Researcher: The target is a protein from Eubacteriales containing a HicB-like antitoxin domain. The site spans a partly hydrophobic helical face, neighbouring strands and acidic loops.

The target sequence is MKQVYPTFIVNTNDGSEHPFLVCVPDMEIFTEGDTFADAIEMARDAIGLTGISMEDHKEQLPVPSDQNTAIGKVKHDTEDIDFSKGILTYVDVDFSEYRKKIDTKTVRRNVALPSWLNYEAEHAGINVSRVLQEALMNVLNVKRNI

The starting design, a 72-residue minibinder, is ESVRELLLRKAPNAGFFLAAFRYMERFSPEFAERFLEVLEGGATGAELDERLQRVFLEFMADLKEIVKSRHR

Computed backbone of the complex, before any changes:
Amino acid sequence: MKQVYPTFIVNTNDGSEHPFLVCVPDMEIFTEGDTFADAIEMARDAIGLTGISMEDHKEQLPVPSDQNTAIGKVKHDTEDIDFSKGILTYVDVDFSEYRKKIDTKTVRRNVALPSWLNYEAEHAGINVSRVLQEALMNVLNVKRNI
Amino acid sequence: ESVRELLLRKAPNAGFFLAAFRYMERFSPEFAERFLEVLEGGATGAELDERLQRVFLEFMADLKEIVKSRHR
Repeated sequence: MKQVYPTFIVNTNDGSEHPFLVCVPDMEIFTEGDTFADAIEMARDAIGLTGISMEDHKEQLPVPSDQNTAIGKVKHDTEDIDFSKGILTYVDVDFSEYRKKIDTKTVRRNVALPSWLNYEAEHAGINVSRVLQEALMNVLNVKRNI
Repeated sequence: ESVRELLLRKAPNAGFFLAAFRYMERFSPEFAERFLEVLEGGATGAELDERLQRVFLEFMADLKEIVKSRHR
């Protein structure tokens, strides 16, 4: 099921390693990122992990607030940081797709190789599956799901 | 033995817990260590699942203060 949560991002510009602070009021999530894009991804992961945990414990996911309600929540719950003065964005999470993304199960996939390359790989004793996984991770620039 | 390998051997929901561990590790070595202590301990099955979930949920509850402490 796909949900879209209002998310507030404040750039502190404080010289820290992670100057973009993030609040997802409907899920009571607070996190941070080193860029605006990283902050969005950190929010998406927090929503995904928290939401999966809630579903697995038979808890209902929070209903996403409209803009005015979300602003009210961050003004009420904010102590030192006024997230209502930040950028309001909307972070989408498809929880069924997020479960697939973090799934560790091996999936079989048929690939086609030039016969000369397959011959060389076999005679060098290369684990083609391992090489393929490493190459894909490099191309996709991902490490967090393995 | 790596965290990934240990989770694959012991935990029924290894994908979730690996992702949760990587998220916690980014923000708190203390919570990552607590997670590892539970994982390396004697708990099994449903008890292990519940204790690992607890560590993650406590981390998410504390994350606000962890983030704030880095910006004060």

Modeller: Every structure and binding outcome here is a prediction, with no measurement behind it. Each candidate is compared with the working design, meaning the best so far.

Researcher: Binder Tyr23, in helix 2, hydrogen bonds to target Thr31 and the Met42 backbone, and rests against Met42, Asp45, Ala46 and Leu49. What is the net effect of Y23L?

Modeller: A large predicted loss in binding, so the starting design stays. No reliable bound arrangement emerges. Leucine lacks both ring and hydroxyl, so it probably cannot bridge the target's helix and strand.

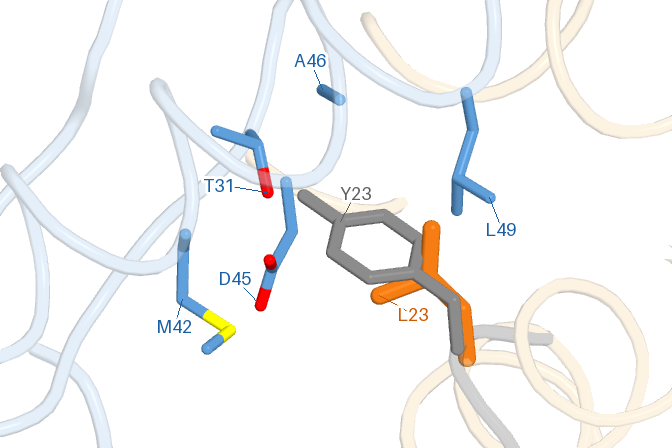
Y23L laid onto the earlier pose, with the old side chain gray, the new one orange, and target Thr31, Met42 and Leu49 blue. The close-ups each come from a single predicted structure, whose polar contacts are dashed; the description keeps to bonds found in a majority of the models.

Researcher: Binder Lys64, in helix 4, lies against target Phe30 and hydrogen bonds to the Asp77 backbone. How would you characterise K64E?

Modeller: Strongly unfavourable for predicted binding, and it is dropped. The binder cannot be placed with confidence. Glutamate cannot donate that hydrogen bond, and the acidic surroundings probably repel it.

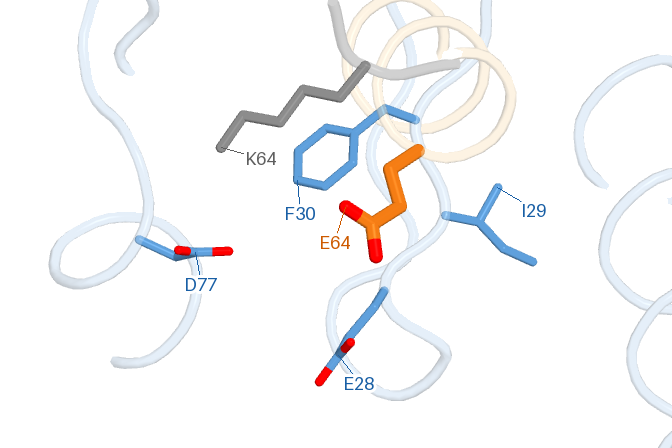
K64E on the earlier pose, beside target Glu28, Phe30 and Asp77.

Researcher: R4E/Y23L pairs the leucine with a charge reversal at binder Arg4, in helix 1, which touches target Ile146. Is it worse than the working design?

Modeller: Yes, it is predicted to be far worse and is discarded. Again there is no dependable pose. Y23L alone did as much, so this says little about R4E.

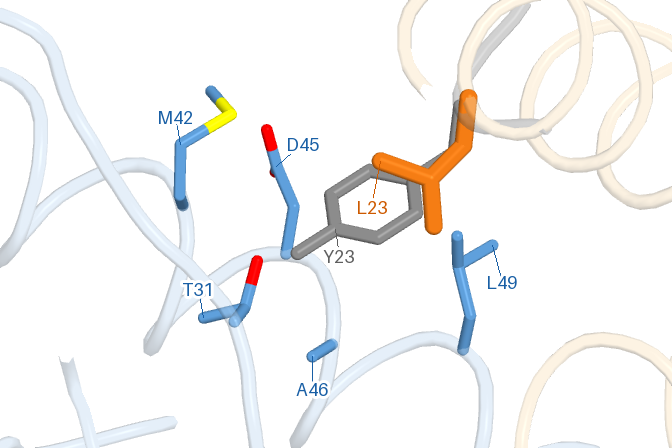
Y23L on the earlier pose, near target Thr31, Asp45 and Ala46.

Researcher: Binder Leu18, in helix 2, contacts target Asn145 and Ile146. What does L18F do on balance?

Modeller: It has no net effect on predicted binding, so leucine stays. Phe18 keeps only target Asn145, while binder Arg4 reaches target Thr104 and binder Arg26 hydrogen bonds to target His18. These changes may cancel.

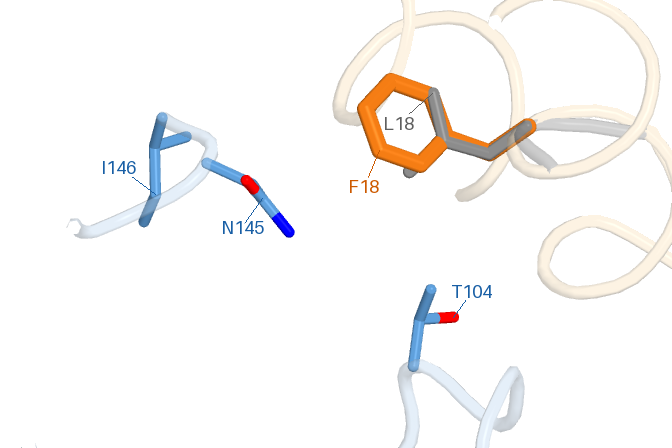
L18F beside target Thr104, Asn145 and Ile146.

Researcher: R4E/M24I changes binder Arg4, next to target Ile146, and binder Met24, a helix 2 residue without lasting target contact. Characterise the effect.

Modeller: Favourable: predicted binding improves, and this becomes the working design. Glu4 only grazes target Thr104, and Ile24 has no steady partner on the target. Binder Arg70 gains a hydrogen bond to target His18, while binder Leu63 leaves target Thr31. The contacts do not clearly explain the gain, and neither substitution can be credited alone.

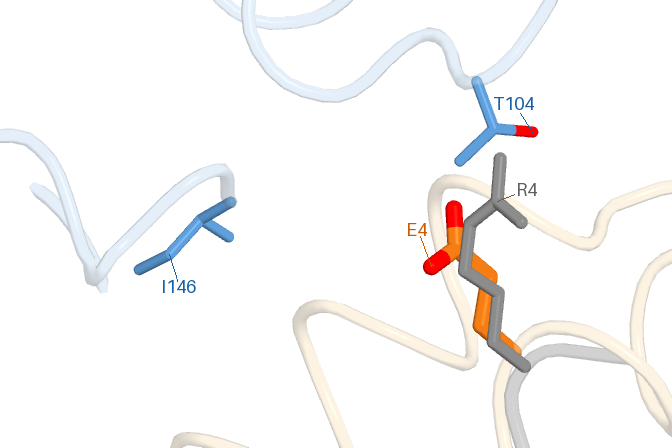
R4E beside target Thr104 and Ile146.

Researcher: Binder Leu63, in helix 4, now rests on target Phe30. Does L63H bind worse?

Modeller: No, it is predicted to bind better and is carried forward. His63 sits against target Thr31 and Glu32, hydrogen bonding to the latter. Binder Lys64 trades target Asp77 for a salt bridge with Glu28, and binder Tyr23 loses its bond to the target Met42 backbone. A polar partner for the strand's glutamate probably suits this spot better than a hydrocarbon.

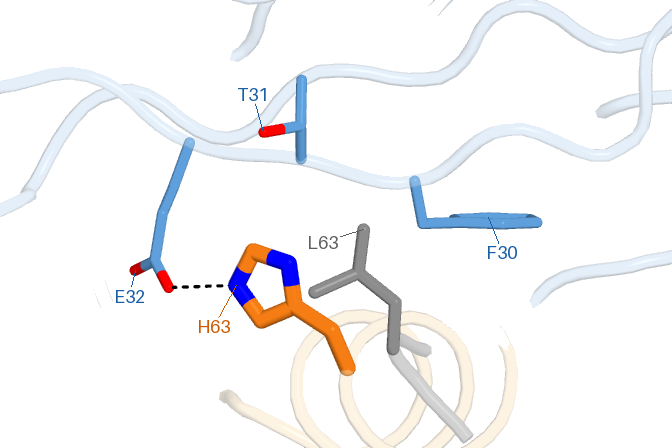
L63H beside target Phe30, Thr31 and Glu32.

Researcher: Binder Tyr23 still bonds to target Thr31, and binder Val67, in helix 4, contacts target Leu21, Phe30 and Thr31. What is the net result of Y23F/V67A?

Modeller: A loss in predicted binding, so neither is kept. Phe23 holds the packing against the target helix without the hydrogen bond, and Ala67 scarcely reaches target Leu21 and Glu32. The missing hydroxyl, the smaller side chain or both could be responsible.

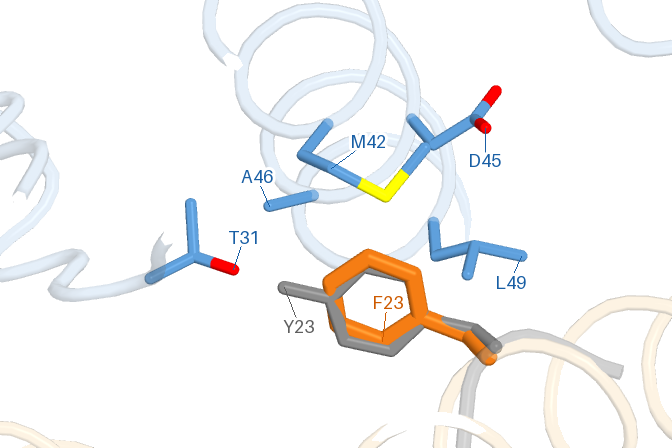
Y23F among target Thr31, Met42, Asp45 and Leu49.

Researcher: Binder His63 hydrogen bonds to target Glu32, and binder His71, in the terminal loop, to target Asp80. How would you describe H63R/H71R?

Modeller: Neutral: predicted binding is about the same, and the histidines stay. Arg63 forms a salt bridge with target Glu32, while Arg71 only brushes target Asp80 and Ile81. Arginine may be another workable partner for the glutamate, though the two effects could offset each other.

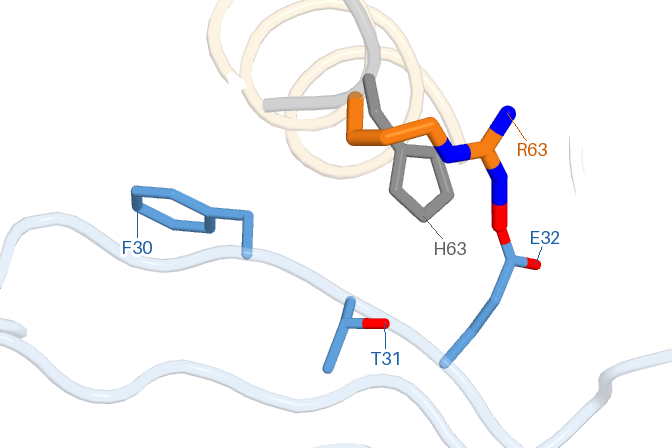
H63R beside target Phe30, Thr31 and Glu32.

Researcher: H63L/R72H replaces that same binder His63 and the terminal Arg72, which lightly touches target Asp14. Is this candidate worse?

Modeller: Yes, its predicted binding is weaker, and it is set aside. Leu63 returns to target Phe30, His72 makes no lasting contact, and binder Lys64 loses its bridge to target Glu28. Losing the bond to target Glu32 is the likely cause, given the earlier L63H result, though R72H may contribute.

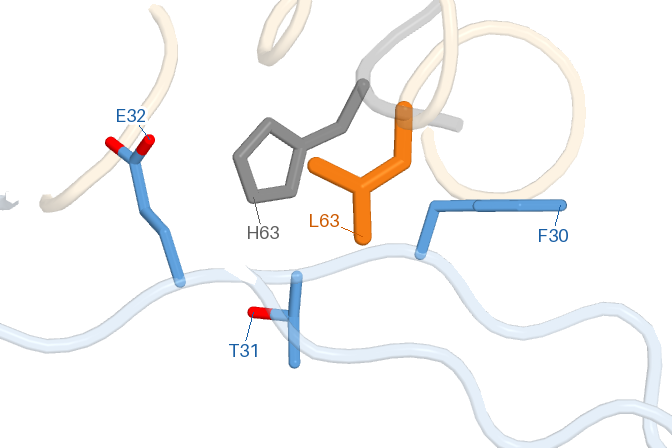
H63L beside target Phe30, Thr31 and Glu32.

Researcher: In the working design, binder Glu4 now hydrogen bonds to the backbone of target Asn145 and Ile146, while binder Tyr23 spans target Thr31 and the helical face. What is the net effect of E4R/Y23M?

Modeller: A large predicted loss, and the pair is dropped. No trustworthy pose is found. The starting design docked with Arg4, so I suspect the loss of the tyrosine, although this candidate does not isolate it.

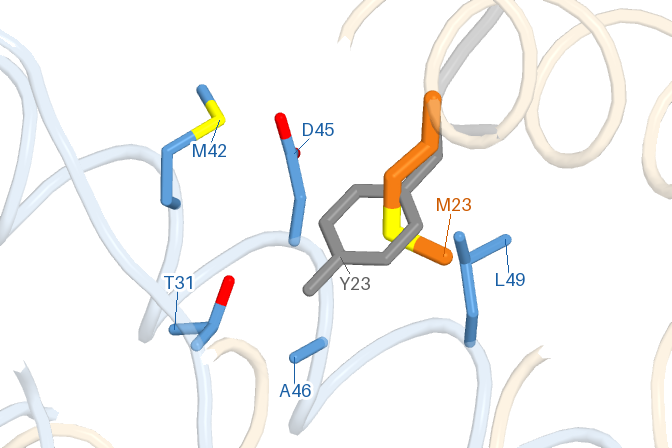
Y23M on the earlier pose, near target Thr31, Ala46 and Leu49.

Researcher: Binder Phe16, in helix 2, covers target Leu49, Ile52 and Ser53. Characterise F16S.

Modeller: Unfavourable: predicted binding suffers, so phenylalanine stays. Ser16 makes only glancing contact with target Leu49, Ile52 and Ile102. A small polar side chain presumably leaves this hydrophobic patch poorly covered.

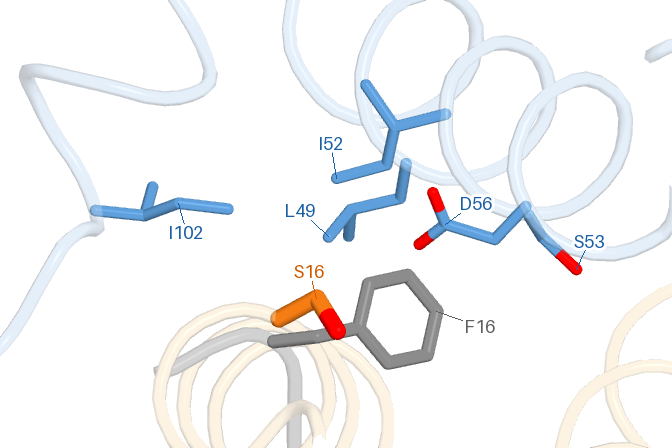
F16S beside target Leu49, Ile52, Ser53 and Ile102.

Researcher: Binder Gln53, in helix 4, hydrogen bonds to target Ser53 and leans on target His57. Is Q53N worse?

Modeller: No, it is predicted to be equivalent, and glutamine is retained. Asn53 keeps both contacts, which suggests that either amide can reach.

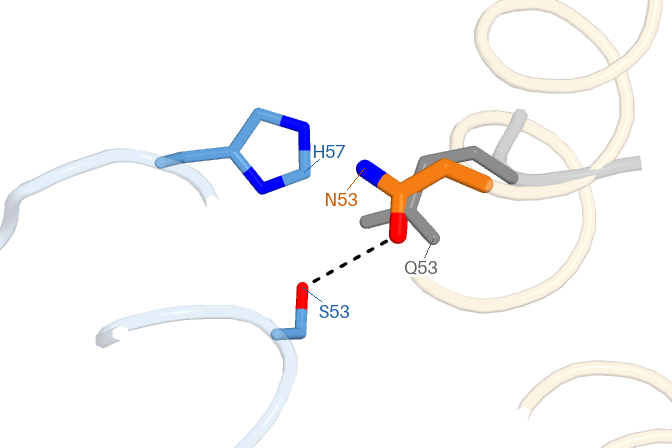
Q53N beside target Ser53 and His57.

Researcher: Y23V/F27M changes binder Tyr23, the partner of target Thr31, and binder Phe27, one turn along, which contacts target His18, Glu32 and Met42. What is the overall effect?

Modeller: A large loss in predicted binding, so both rings stay. Val23 keeps only target Leu49, Met27 shifts to target Thr31, and binder His63 loses its bond to target Glu32. Removing two aromatics probably leaves the interface underfilled, though their shares cannot be separated.

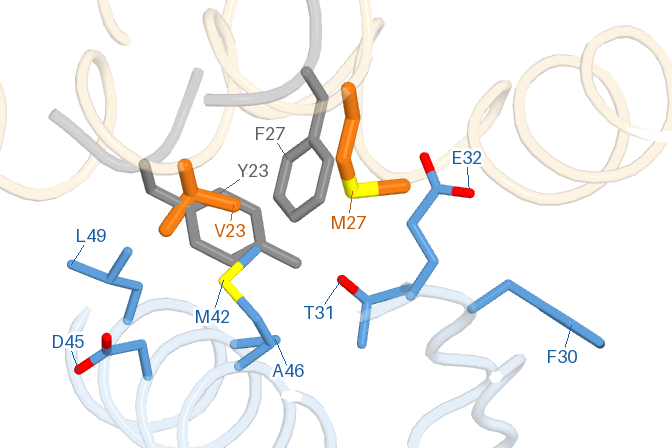
Y23V/F27M among target Thr31, Glu32, Met42 and Leu49.

Researcher: Binder Arg70, in the terminal loop, forms salt bridges with target Asp14 and Glu32, hydrogen bonds to Ser16 and the His18 backbone, and touches Leu21. How would you characterise R70H?

Modeller: Unfavourable for predicted binding, so arginine stays. His70 still touches target Leu21 and hydrogen bonds to Asp14, but the salt bridges go. Being shorter and mostly neutral, histidine probably serves this acidic pocket less well.

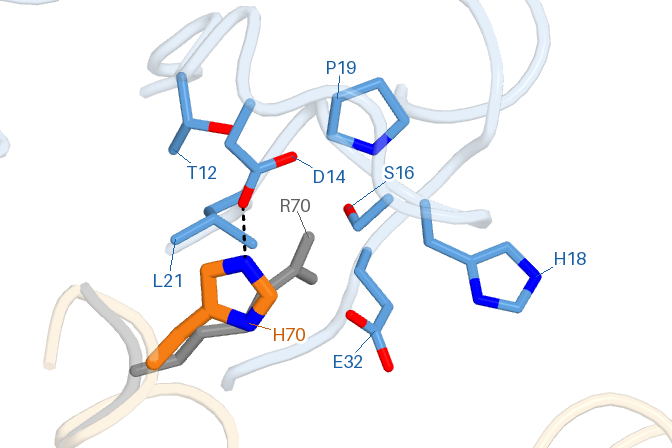
R70H among target Asp14, Ser16, His18, Leu21 and Glu32.

Researcher: Binder Ser2, in the opening loop, has no persistent target contact. Does S2W bind worse?

Modeller: Yes, far worse in the prediction, and it is discarded. Trp2 has no steady contact either. Binder Leu8 loses target Thr104 and binder Phe16 loses target Ser53, but such small shifts do not explain so large a drop.

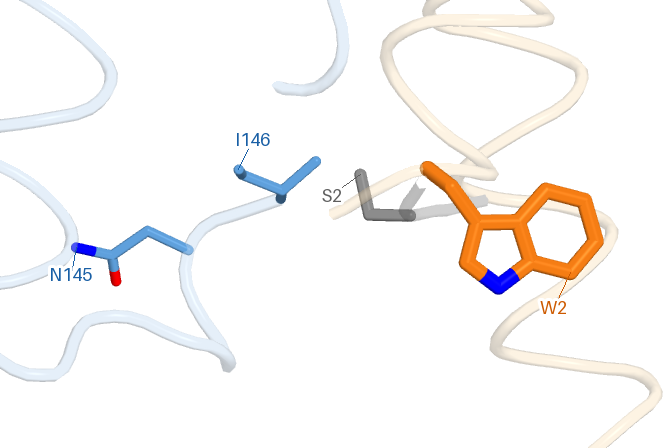
S2W with target Asn145 and Ile146.

Researcher: Binder Met60, in helix 4, just grazes target Ala46 and Thr50. What is the net effect of M60L?

Modeller: A predicted loss in binding, so methionine stays. Leu60 brushes only target Thr50, and binder His71 parts from target Asp80. The longer, flexible methionine may fit better, but the contacts offer little evidence.

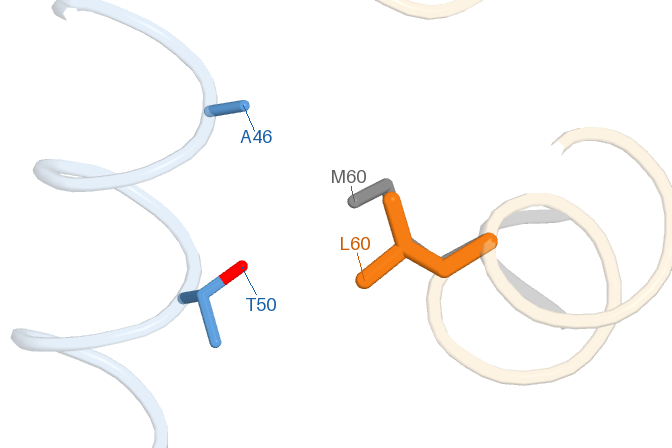
M60L beside target Ala46 and Thr50.

Researcher: Binder Glu4 bonds to the target's terminal backbone, and binder Phe56, in helix 4, rests on target Leu49. Characterise E4D/F56W.

Modeller: Neutral: predicted binding is essentially unaltered, and the working design stands. Asp4 touches target Ile146 without those hydrogen bonds, while Trp56 keeps target Leu49. The larger ring seems to fit, at least in this pairing.

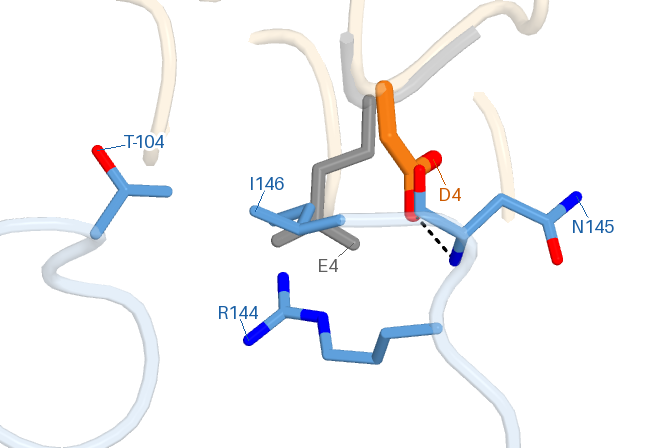
E4D near target Thr104, Asn145 and Ile146.

Researcher: E4N/R26S changes binder Glu4 again, along with binder Arg26, in helix 2, which lies against target Met42. Is it worse than the working design?

Modeller: Yes, it is predicted to be far worse and is dropped. Asn4 only skims target Thr104, Asn145 and Ile146, Ser26 hardly reaches target Met42, and binder His63 loses its bond to target Glu32. Losing arginine's length and charge near an acidic surface may matter, but neither substitution is isolated.

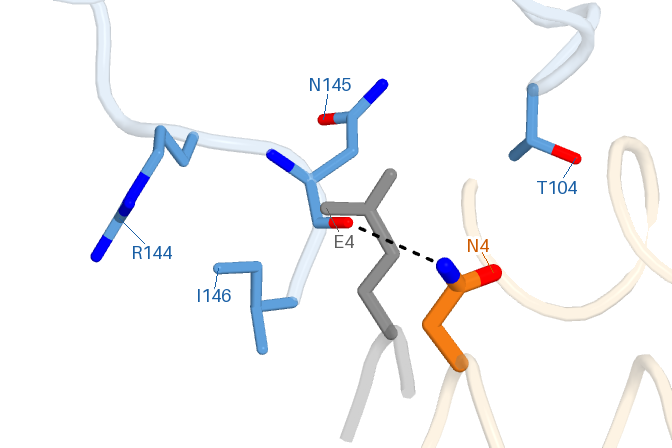
E4N near target Thr104, Asn145 and Ile146.

Researcher: Which design is best overall?

Modeller: The one carrying R4E/M24I/L63H. It is predicted to bind far better than the start, with a confidently modelled interface.

Its sequence is ESVEELLLRKAPNAGFFLAAFRYIERFSPEFAERFLEVLEGGATGAELDERLQRVFLEFMADHKEIVKSRHR

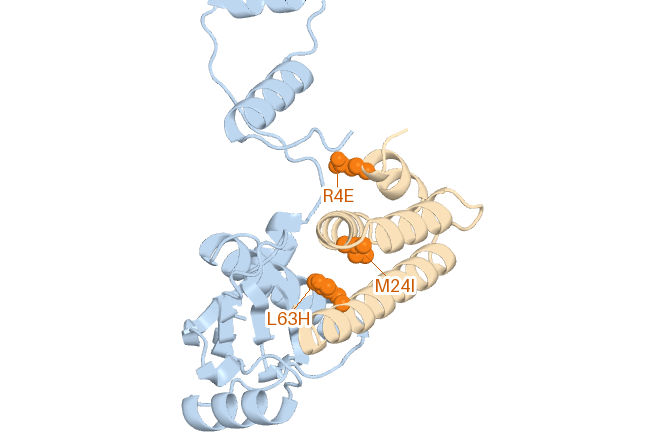
The final complex, with the target pale blue, the binder pale orange and the R4E/M24I/L63H side chains as orange spheres.

Researcher: What does this target want from a binder?

Modeller: The predictions favour aromatic cover for the target helix around Leu49. Binder Phe16 supplies hydrophobic bulk, and binder Tyr23 adds a ring whose hydroxyl reaches target Thr31. Binder Arg26, Phe27 and Val67 look worth keeping, though that evidence comes from paired substitutions.

Along the acidic strands and loops, they favour donors and positive charge: histidine, or perhaps arginine, at binder position 63 for target Glu32, lysine at 64 near target Glu28, and arginine at 70 between target Asp14 and Glu32. Binder Glu4 and Ile24 are supported only as a pair, while position 53 accepts either amide and 56 appears to accept a larger ring.

They argue against non-aromatic residues at binder position 23, an acid at 64, and smaller side chains at 16 or 70. S2W and M60L are also best avoided: even positions with little target contact can cost predicted binding.